Student: The target is an antitoxin Xre/MbcA/ParS-like toxin-binding domain-containing protein: MLAEVLRDHGYTAYRVRLRSLLDIPESATDFEIHTRITQGFPAARLMQLTEAGVVTPLERDQIIPLRTLKSRIERDQPLTVEESDRFFRAAHITAMAEAVFGDREKARRWLSKPKERFSGLTPMQMLTTQQGTAQVEEMLLQIVEGLAL

The starting nanobody, numbered sequentially, is: EVQLVESGGGVVQPGGSLRLSCAASGFTLSSNNMYWYRQAAGIERELIASILFFGGKNYVDSVKGRFTISRDNSENTMYLQMNSLRAEDTGLYYCAKRVRPGFFEWFLRRPGPPVWGQGTLVTVSS

Predicted structure:
């Protein structure tokens, strides 16, 4: 019962956060999300988040180098599919961690601290591949499991 | 293949002590939440202790202060030190981990089912 309530609340918070970060509607299907990634997220959106302090310079650099981001904006070009996929992975894991911990500062701290499980890499550094992202997801699911029991 | 093998059960007098072991293979024990359950005759298995992957330990009230869960990462083994044993502690003791659930399609689902060892029998009798 409590575990089920926590999961329901967490999913709502996760979807609200995805909308806040990527302008993805809370009702968006997986196919609609795929379509948005393949179309490319607005480059200006990432810059806006970085200037607001929502995305750190290190997180931005994992998605796209600053010089390249400025060029995309100047030429009115969206992020590429690969850049958009990296942006989505970062937003996804951020939203997931925030939902798991119920606290943005705790989630940010957790995401930026090295983990022995990751051979000294941070969860954010693991997001360079889908396989690394899956490992971060698993660790977060284990945290949820431990809180529910 | 994932395997859990419990050992260390036996017959002991009330007030006695036993140390149970759970040897794990096929996965890294310290990277997983691990659990001890017990089952008395005619009763469903009950969770009695857990050790979380980050080291947090939890106990049910009936064993708190008497049982201590621990692990040895170099041996890939979890332990349950049971002190001040009572007749009510008689039962079959299992260690467990849980199968990983998928996240998105599984948000509203329960955690994955447990993976059990064969159990080790503890009998507390005068």
């Amino acid at each position: 019962m409590l575990a089920e309530v926590l999961r329901d609340h967490g999913y709502t918070a996760y979807r609200v956060r995805l909308r806040s970060l990527l302008d993805i509607p809370e009702s968006a299907t997986d196919f609609e999300i795929h379509t948005r990634i393949t179309q490319g997220f607005p480059a200006a959106r990432l810059m806006q988040l970085t200037e607001a302090g929502v995305v750190t310079p290190l997180e931005r650099d994992q998605i796209i180098p600053l010089r390249t981001l400025k060029s995309r904006i100047e030429r009115d070009q969206p992020l590429t599919v690969e850049e958009s996929d990296r942006f989505f992975r970062a937003a996804h894991i951020t939203a997931m961690a925030e939902a798991v911990f119920g606290d943005r500062e705790k989630a940010r701290r957790w995401l930026s601290k090295p983990k022995e499980r990751f051979s000294g890499l941070t969860p954010m550094q693991m997001l360079t591949t889908q396989q690394g992202t899956a490992q971060v997801e698993e660790m977060l699911l284990q945290i949820v499991e431990g809180l529910a029991l | 293949e994932v395997q859990l093998v419990e050992s260390g059960g036996g017959v002991v007098q009330p007030g006695g002590s036993l140390r149970l072991s759970c040897a794990a293979s096929g996965f890294t024990l310290s990277s997983n939440n691990m659990y001890w359950y017990r089952q008395a005759a005619g009763i469903e298995r009950e969770l009695i202790a857990s050790i979380l992957f980050f080291g947090g330990k939890n106990y049910v009230d009936s064993v708190k202060g008497r049982f201590t869960i621990s692990r040895d990462n170099s041996e890939n083994t979890m332990y349950l030190q049971m002190n001040s044993l009572r007749a009510e502690d008689t039962g079959l003791y299992y260690c467990a981990k849980r199968v990983r659930p998928g996240f998105f399609e599984w948000f509203l689902r329960r955690p994955g089912p447990p993976v059990w060892g064969q159990g080790t029998l503890v009998t507390v009798s005068s």

Tutor: All structures and binding effects here are computed rather than measured.

Student: Would S31Y, W106Y and F107Y hurt how this binder sticks?

Tutor: No, they should help, and this becomes the working design. The start has no reliable pose, whereas now Y31 in CDR1 lies against target R117 and hydrogen-bonds to it through its backbone. In CDR3, Y106 grazes target Y11 and Y107 makes no lasting contact. No single edit can take the credit.

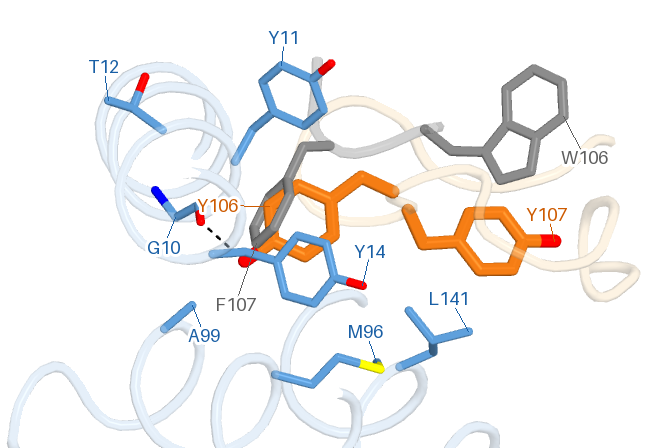
W106Y and F107Y near target Y11, Y14 and L141, with old side chains overlaid in gray, new ones orange and target residues blue. Throughout, dashed lines are the polar contacts of just the one model drawn; the discussion ignores those that don't recur across predictions.

Student: How would Y31A, R98H and L108F change the interaction?

Tutor: They would probably weaken it, so the working design stays. The pose becomes uncertain. Alanine removes the ring resting on target R117, and histidine, usually neutral, is unlikely to preserve the salt bridge from CDR3's R98 to target E145. L108 was only brushing the target.

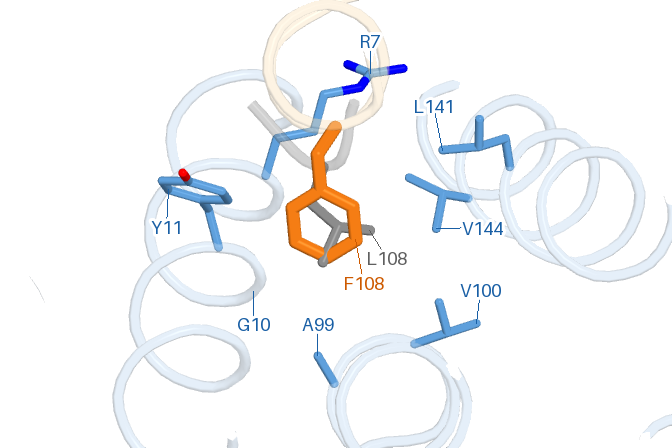
L108F near target R7, G10, Y11 and V144.

Student: Evaluate N33Q with F103N against the working design.

Tutor: This variant probably underperforms it by far, with no dependable pose. N33 in CDR1 was hydrogen-bonding to target Q142 and E145, a geometry that longer glutamine may spoil. F103 in CDR3 only grazed target E137, though losing its ring could also matter.

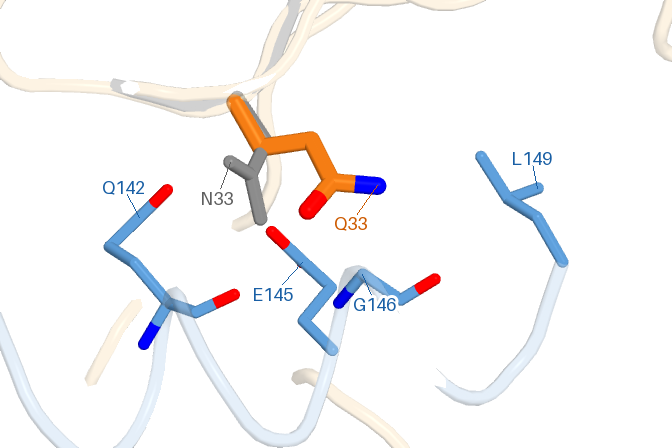
N33Q, overlaid on the earlier pose, near target Q142 and E145.

Student: Do N33D and L108F push affinity up or down?

Tutor: Sharply down, the predictions say, again without a reliable pose. Aspartate cannot donate asparagine's side-chain hydrogen bonds and may repel target E145. However, L108F has now appeared in two losing variants, so it may share the blame.

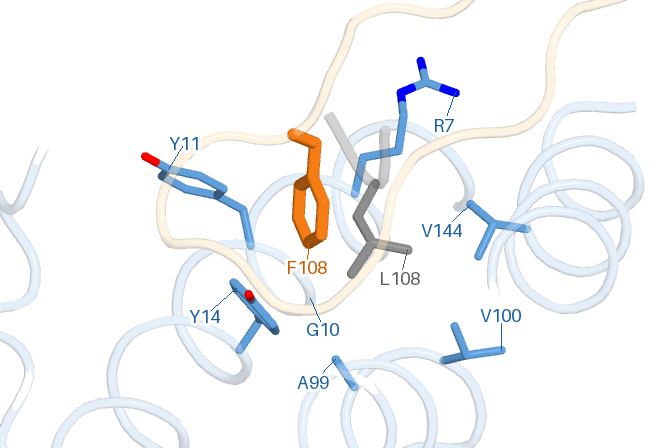
L108F, overlaid on the earlier pose, near target R7, Y11 and V144.

Student: Predict the consequence of Y31W and Y35H for engagement.

Tutor: Probably no change, so neither CDR1 edit is kept. W31 preserves the packing and backbone bond with target R117. H35 no longer packs against target E145, but still hydrogen-bonds to it and rests on target L149. Similar rings seem able to do similar jobs here.

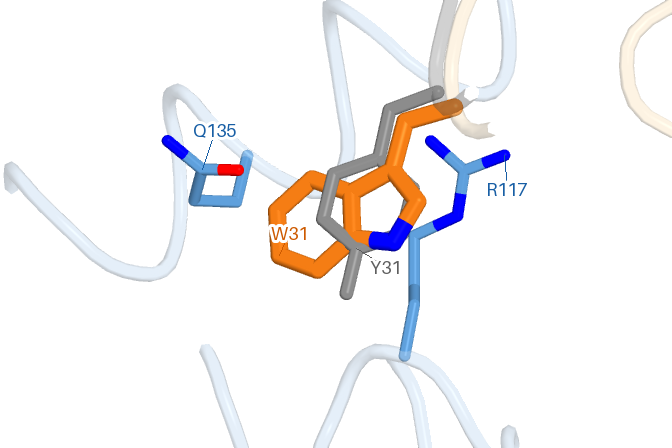
Y31W near target R117 and Q135.

Student: What is the expected affinity change for Y107F with R110Q?

Tutor: None to speak of, and the working design stands. The pose shifts, and F107 settles against target Y11 and Y14 where tyrosine had no stable partner. Position 110, also in CDR3, stays unengaged. The new packing brings no evident gain.

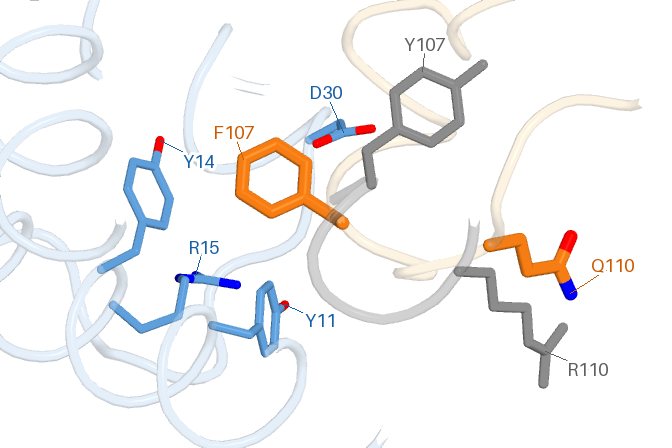
Y107F and R110Q near target Y11, Y14, R15 and D30, with the old binder overlaid.

Student: Would Y106F and L108R hurt binding?

Tutor: No, they likely have no real effect, and are left behind. In a shifted pose, position 106 trades a glancing contact with target Y11 for packing against target R7, L141 and V144. Perhaps offsetting that, position 108 loses its light contacts and binder Y35 stops packing against target E145.

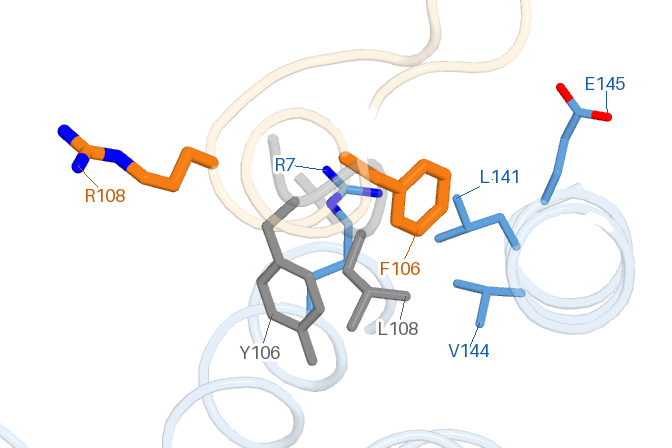
Y106F and L108R near target R7, L141 and V144, with the old binder overlaid.

Student: How would F54Q and R100P change the interaction?

Tutor: They are predicted to strengthen it, and both are kept. Position 100 in CDR3 gives up a salt bridge to target E138 and packing against target L141, and its proline rests on E138 instead. Position 54 in CDR2, previously unengaged, skims target I143. The pose shifts, and binder F104 meets target Y11. Proline may stiffen the loop usefully, though its effect isn't isolated.

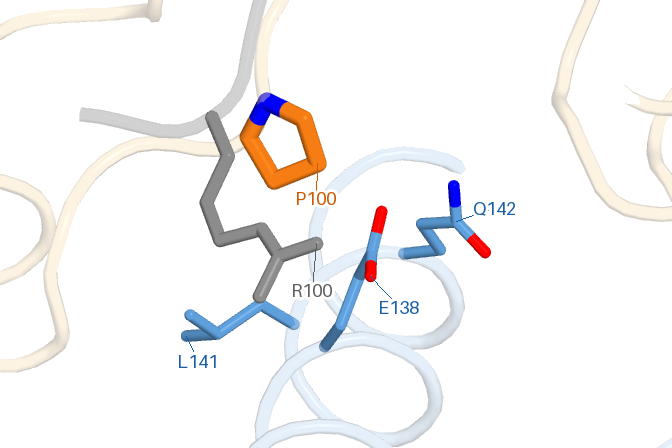
R100P near target E138, L141 and Q142, with the old binder overlaid.

Student: How does the G102T and R109G variant compare with the working design?

Tutor: It probably outperforms it, and takes its place. Position 102 in CDR3 still just grazes target L141. Position 109 loses a salt bridge to target D8 and merely brushes target R7, while binder N33 loses its hydrogen bond to target E145. These contacts don't explain the gain.

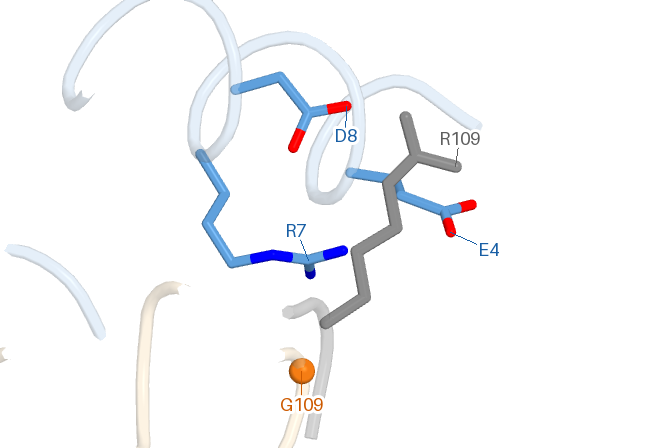
R109G near target E4, R7 and D8.

Student: Do F104W and P114Y move affinity up or down?

Tutor: Up, as modelled, so both CDR3 edits carry forward. F104 was by now only skimming target Y11 and D30, and tryptophan packs against both, plausibly because its larger ring reaches further. Binder P100 also gains packing against target Q142. Position 114 has no lasting contact either way, but could act indirectly.

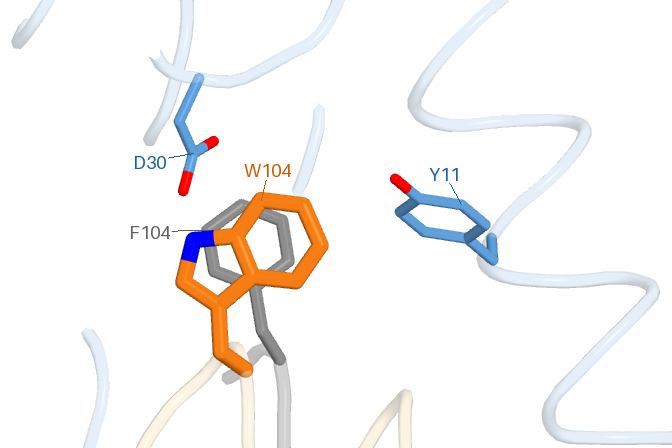
F104W near target Y11 and D30.

Student: Predict what R98L and P101L do to engagement.

Tutor: It is probably much weaker, so the working design stays. L98 still lies against target E145, and L101 still grazes target L141. Binder P100 loses target Q142, W104 exchanges target D30 for Y14, and N33 regains its bond to target E145. Although R98 was no longer forming a salt bridge, its positive charge may matter beside that glutamate.

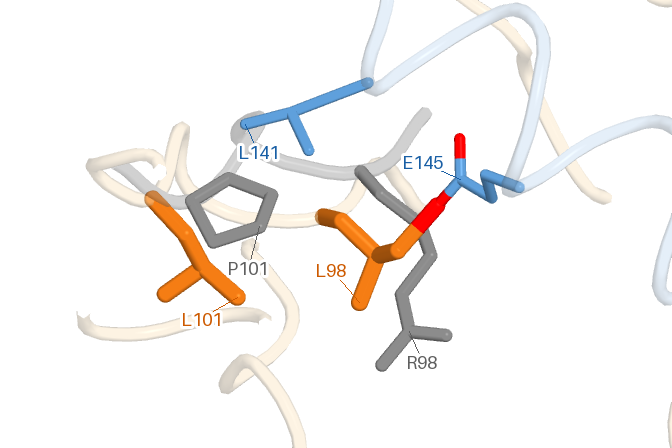
R98L and P101L near target L141 and E145.

Student: What affinity change is expected from K57T, R98G and Y107F?

Tutor: A large predicted decrease, and none is kept. Position 57 in CDR2 stays unengaged, and F107 covers target R7, G10 and Y11 just as Y107 now does. G98, however, hardly reaches target E145. Binder N33 trades packing against E145 for a hydrogen bond, and P100 loses its packing against target E138. Removing arginine again looks the likeliest cause.

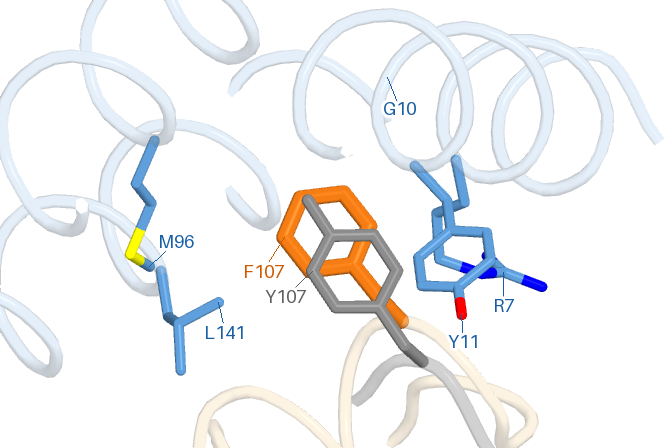
Y107F near target R7, G10 and Y11.

Student: Would Y31Q, N33R and F53W hurt binding?

Tutor: Yes, they're predicted to hurt badly, leaving no trustworthy pose, and are dropped. Y31 was resting on target R117, N33 bonding to the backbone of target Q142, and F53 in CDR2 nestling against target M139, Q142 and I143. Arginine and tryptophan may crowd this patch, while glutamine removes a ring.

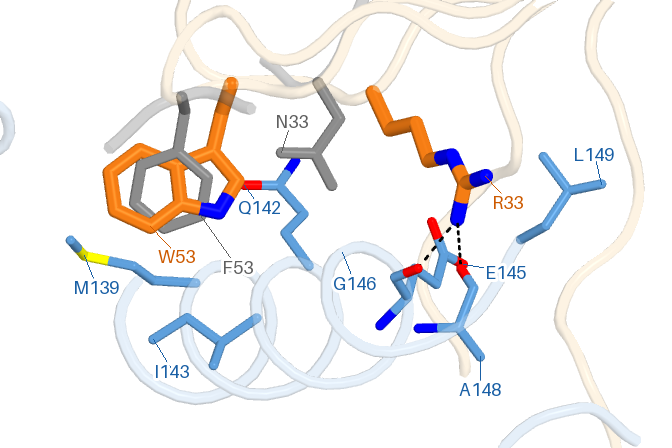
F53W and N33R near target M139, Q142, I143 and E145.

Student: How would P101L and P113E change the interaction?

Tutor: They should strengthen it, and both join the working design. Position 101 still skims target L141 and position 113 stays unengaged. Elsewhere, binder N33 regains its hydrogen bond to target E145, Y35 packs against that glutamate and F103 against target E137, though P100 loses target Q142. Removing prolines may let CDR3 settle differently. P101L's presence here also suggests that R98L drove their earlier joint loss.

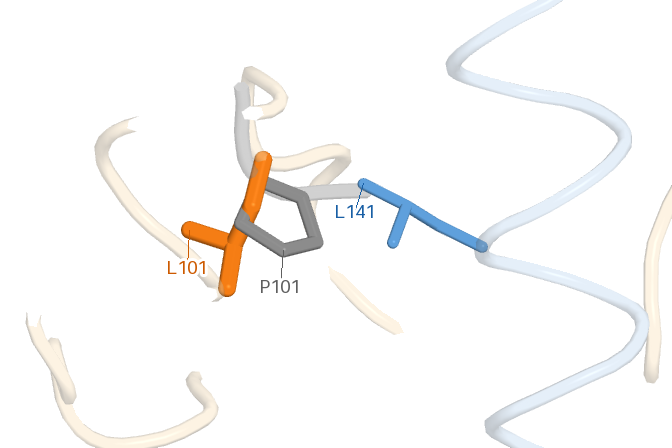
P101L near target L141.

Student: Evaluate Q54K with F103V against the working design.

Tutor: It probably underperforms by a wide margin and is set aside. F103 now spans target Y11, Y14, H92, M96 and E137, whereas valine reaches only M96 and E137. Binder Y107 also loses target R7. K54 sits more closely against target I143 than glutamine did, but apparently cannot make up for the missing ring.

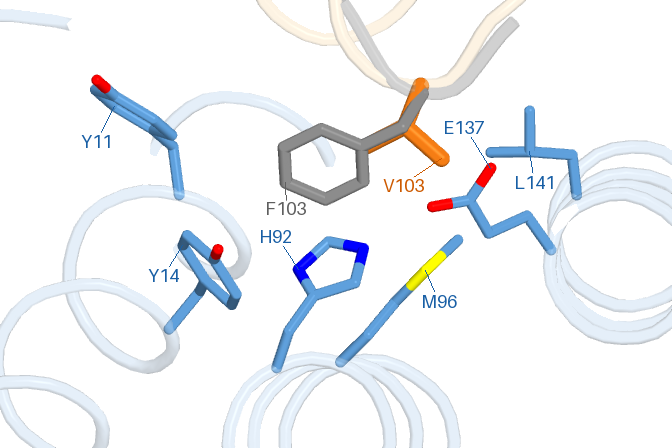
F103V near target Y11, Y14, H92, M96 and E137.

Student: Which design comes out best overall?

Tutor: The working design that gained P101L and P113E, predicted to bind far better than the start, with a confidently modelled interface. It also carries S31Y, F54Q, R100P, G102T, F104W, W106Y, F107Y, R109G and P114Y.

Its sequence is: EVQLVESGGGVVQPGGSLRLSCAASGFTLSYNNMYWYRQAAGIERELIASILFQGGKNYVDSVKGRFTISRDNSENTMYLQMNSLRAEDTGLYYCAKRVPLTFWEYYLGRPGEYVWGQGTLVTVSS

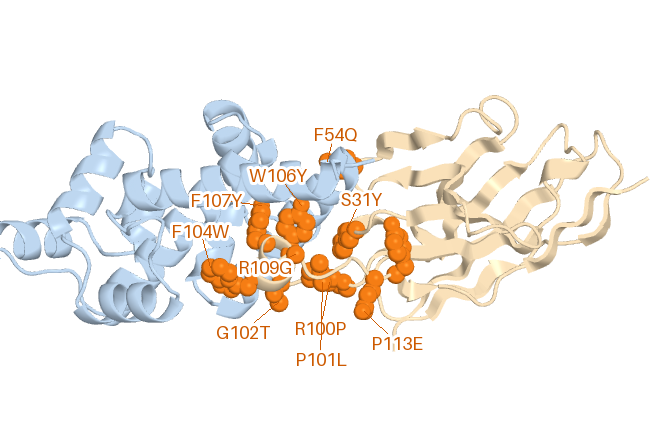
The final complex, with the target pale blue, the binder pale orange and side chains that differ from the start as orange spheres.

Student: What does this target want from a binder?

Tutor: Around target Q142 and E145, the predictions favor polar partners: hydrogen bonds from binder N32, N33 and Y35, with positively charged R98 alongside. Histidine seems tolerated at 35, and either tyrosine or tryptophan at 31 suits target R117. In CDR2, hydrophobic L52 covers target G146, and F53 covers target M139 and I143.

In CDR3, they favor proline at 100 against target E138, followed by a cluster of aromatics. F103 lies among target Y11, Y14, H92 and M96, W104 against Y11 and D30, Y106 against R7, L141 and V144, and Y107 against R7 and Y11.

They disfavor variants that replace binder N33, remove R98, shrink F103 or carry L108F, although each of those edits comes with others. Nor do they reward every contact, since some favored variants give up salt bridges and extra packing sometimes brings no gain.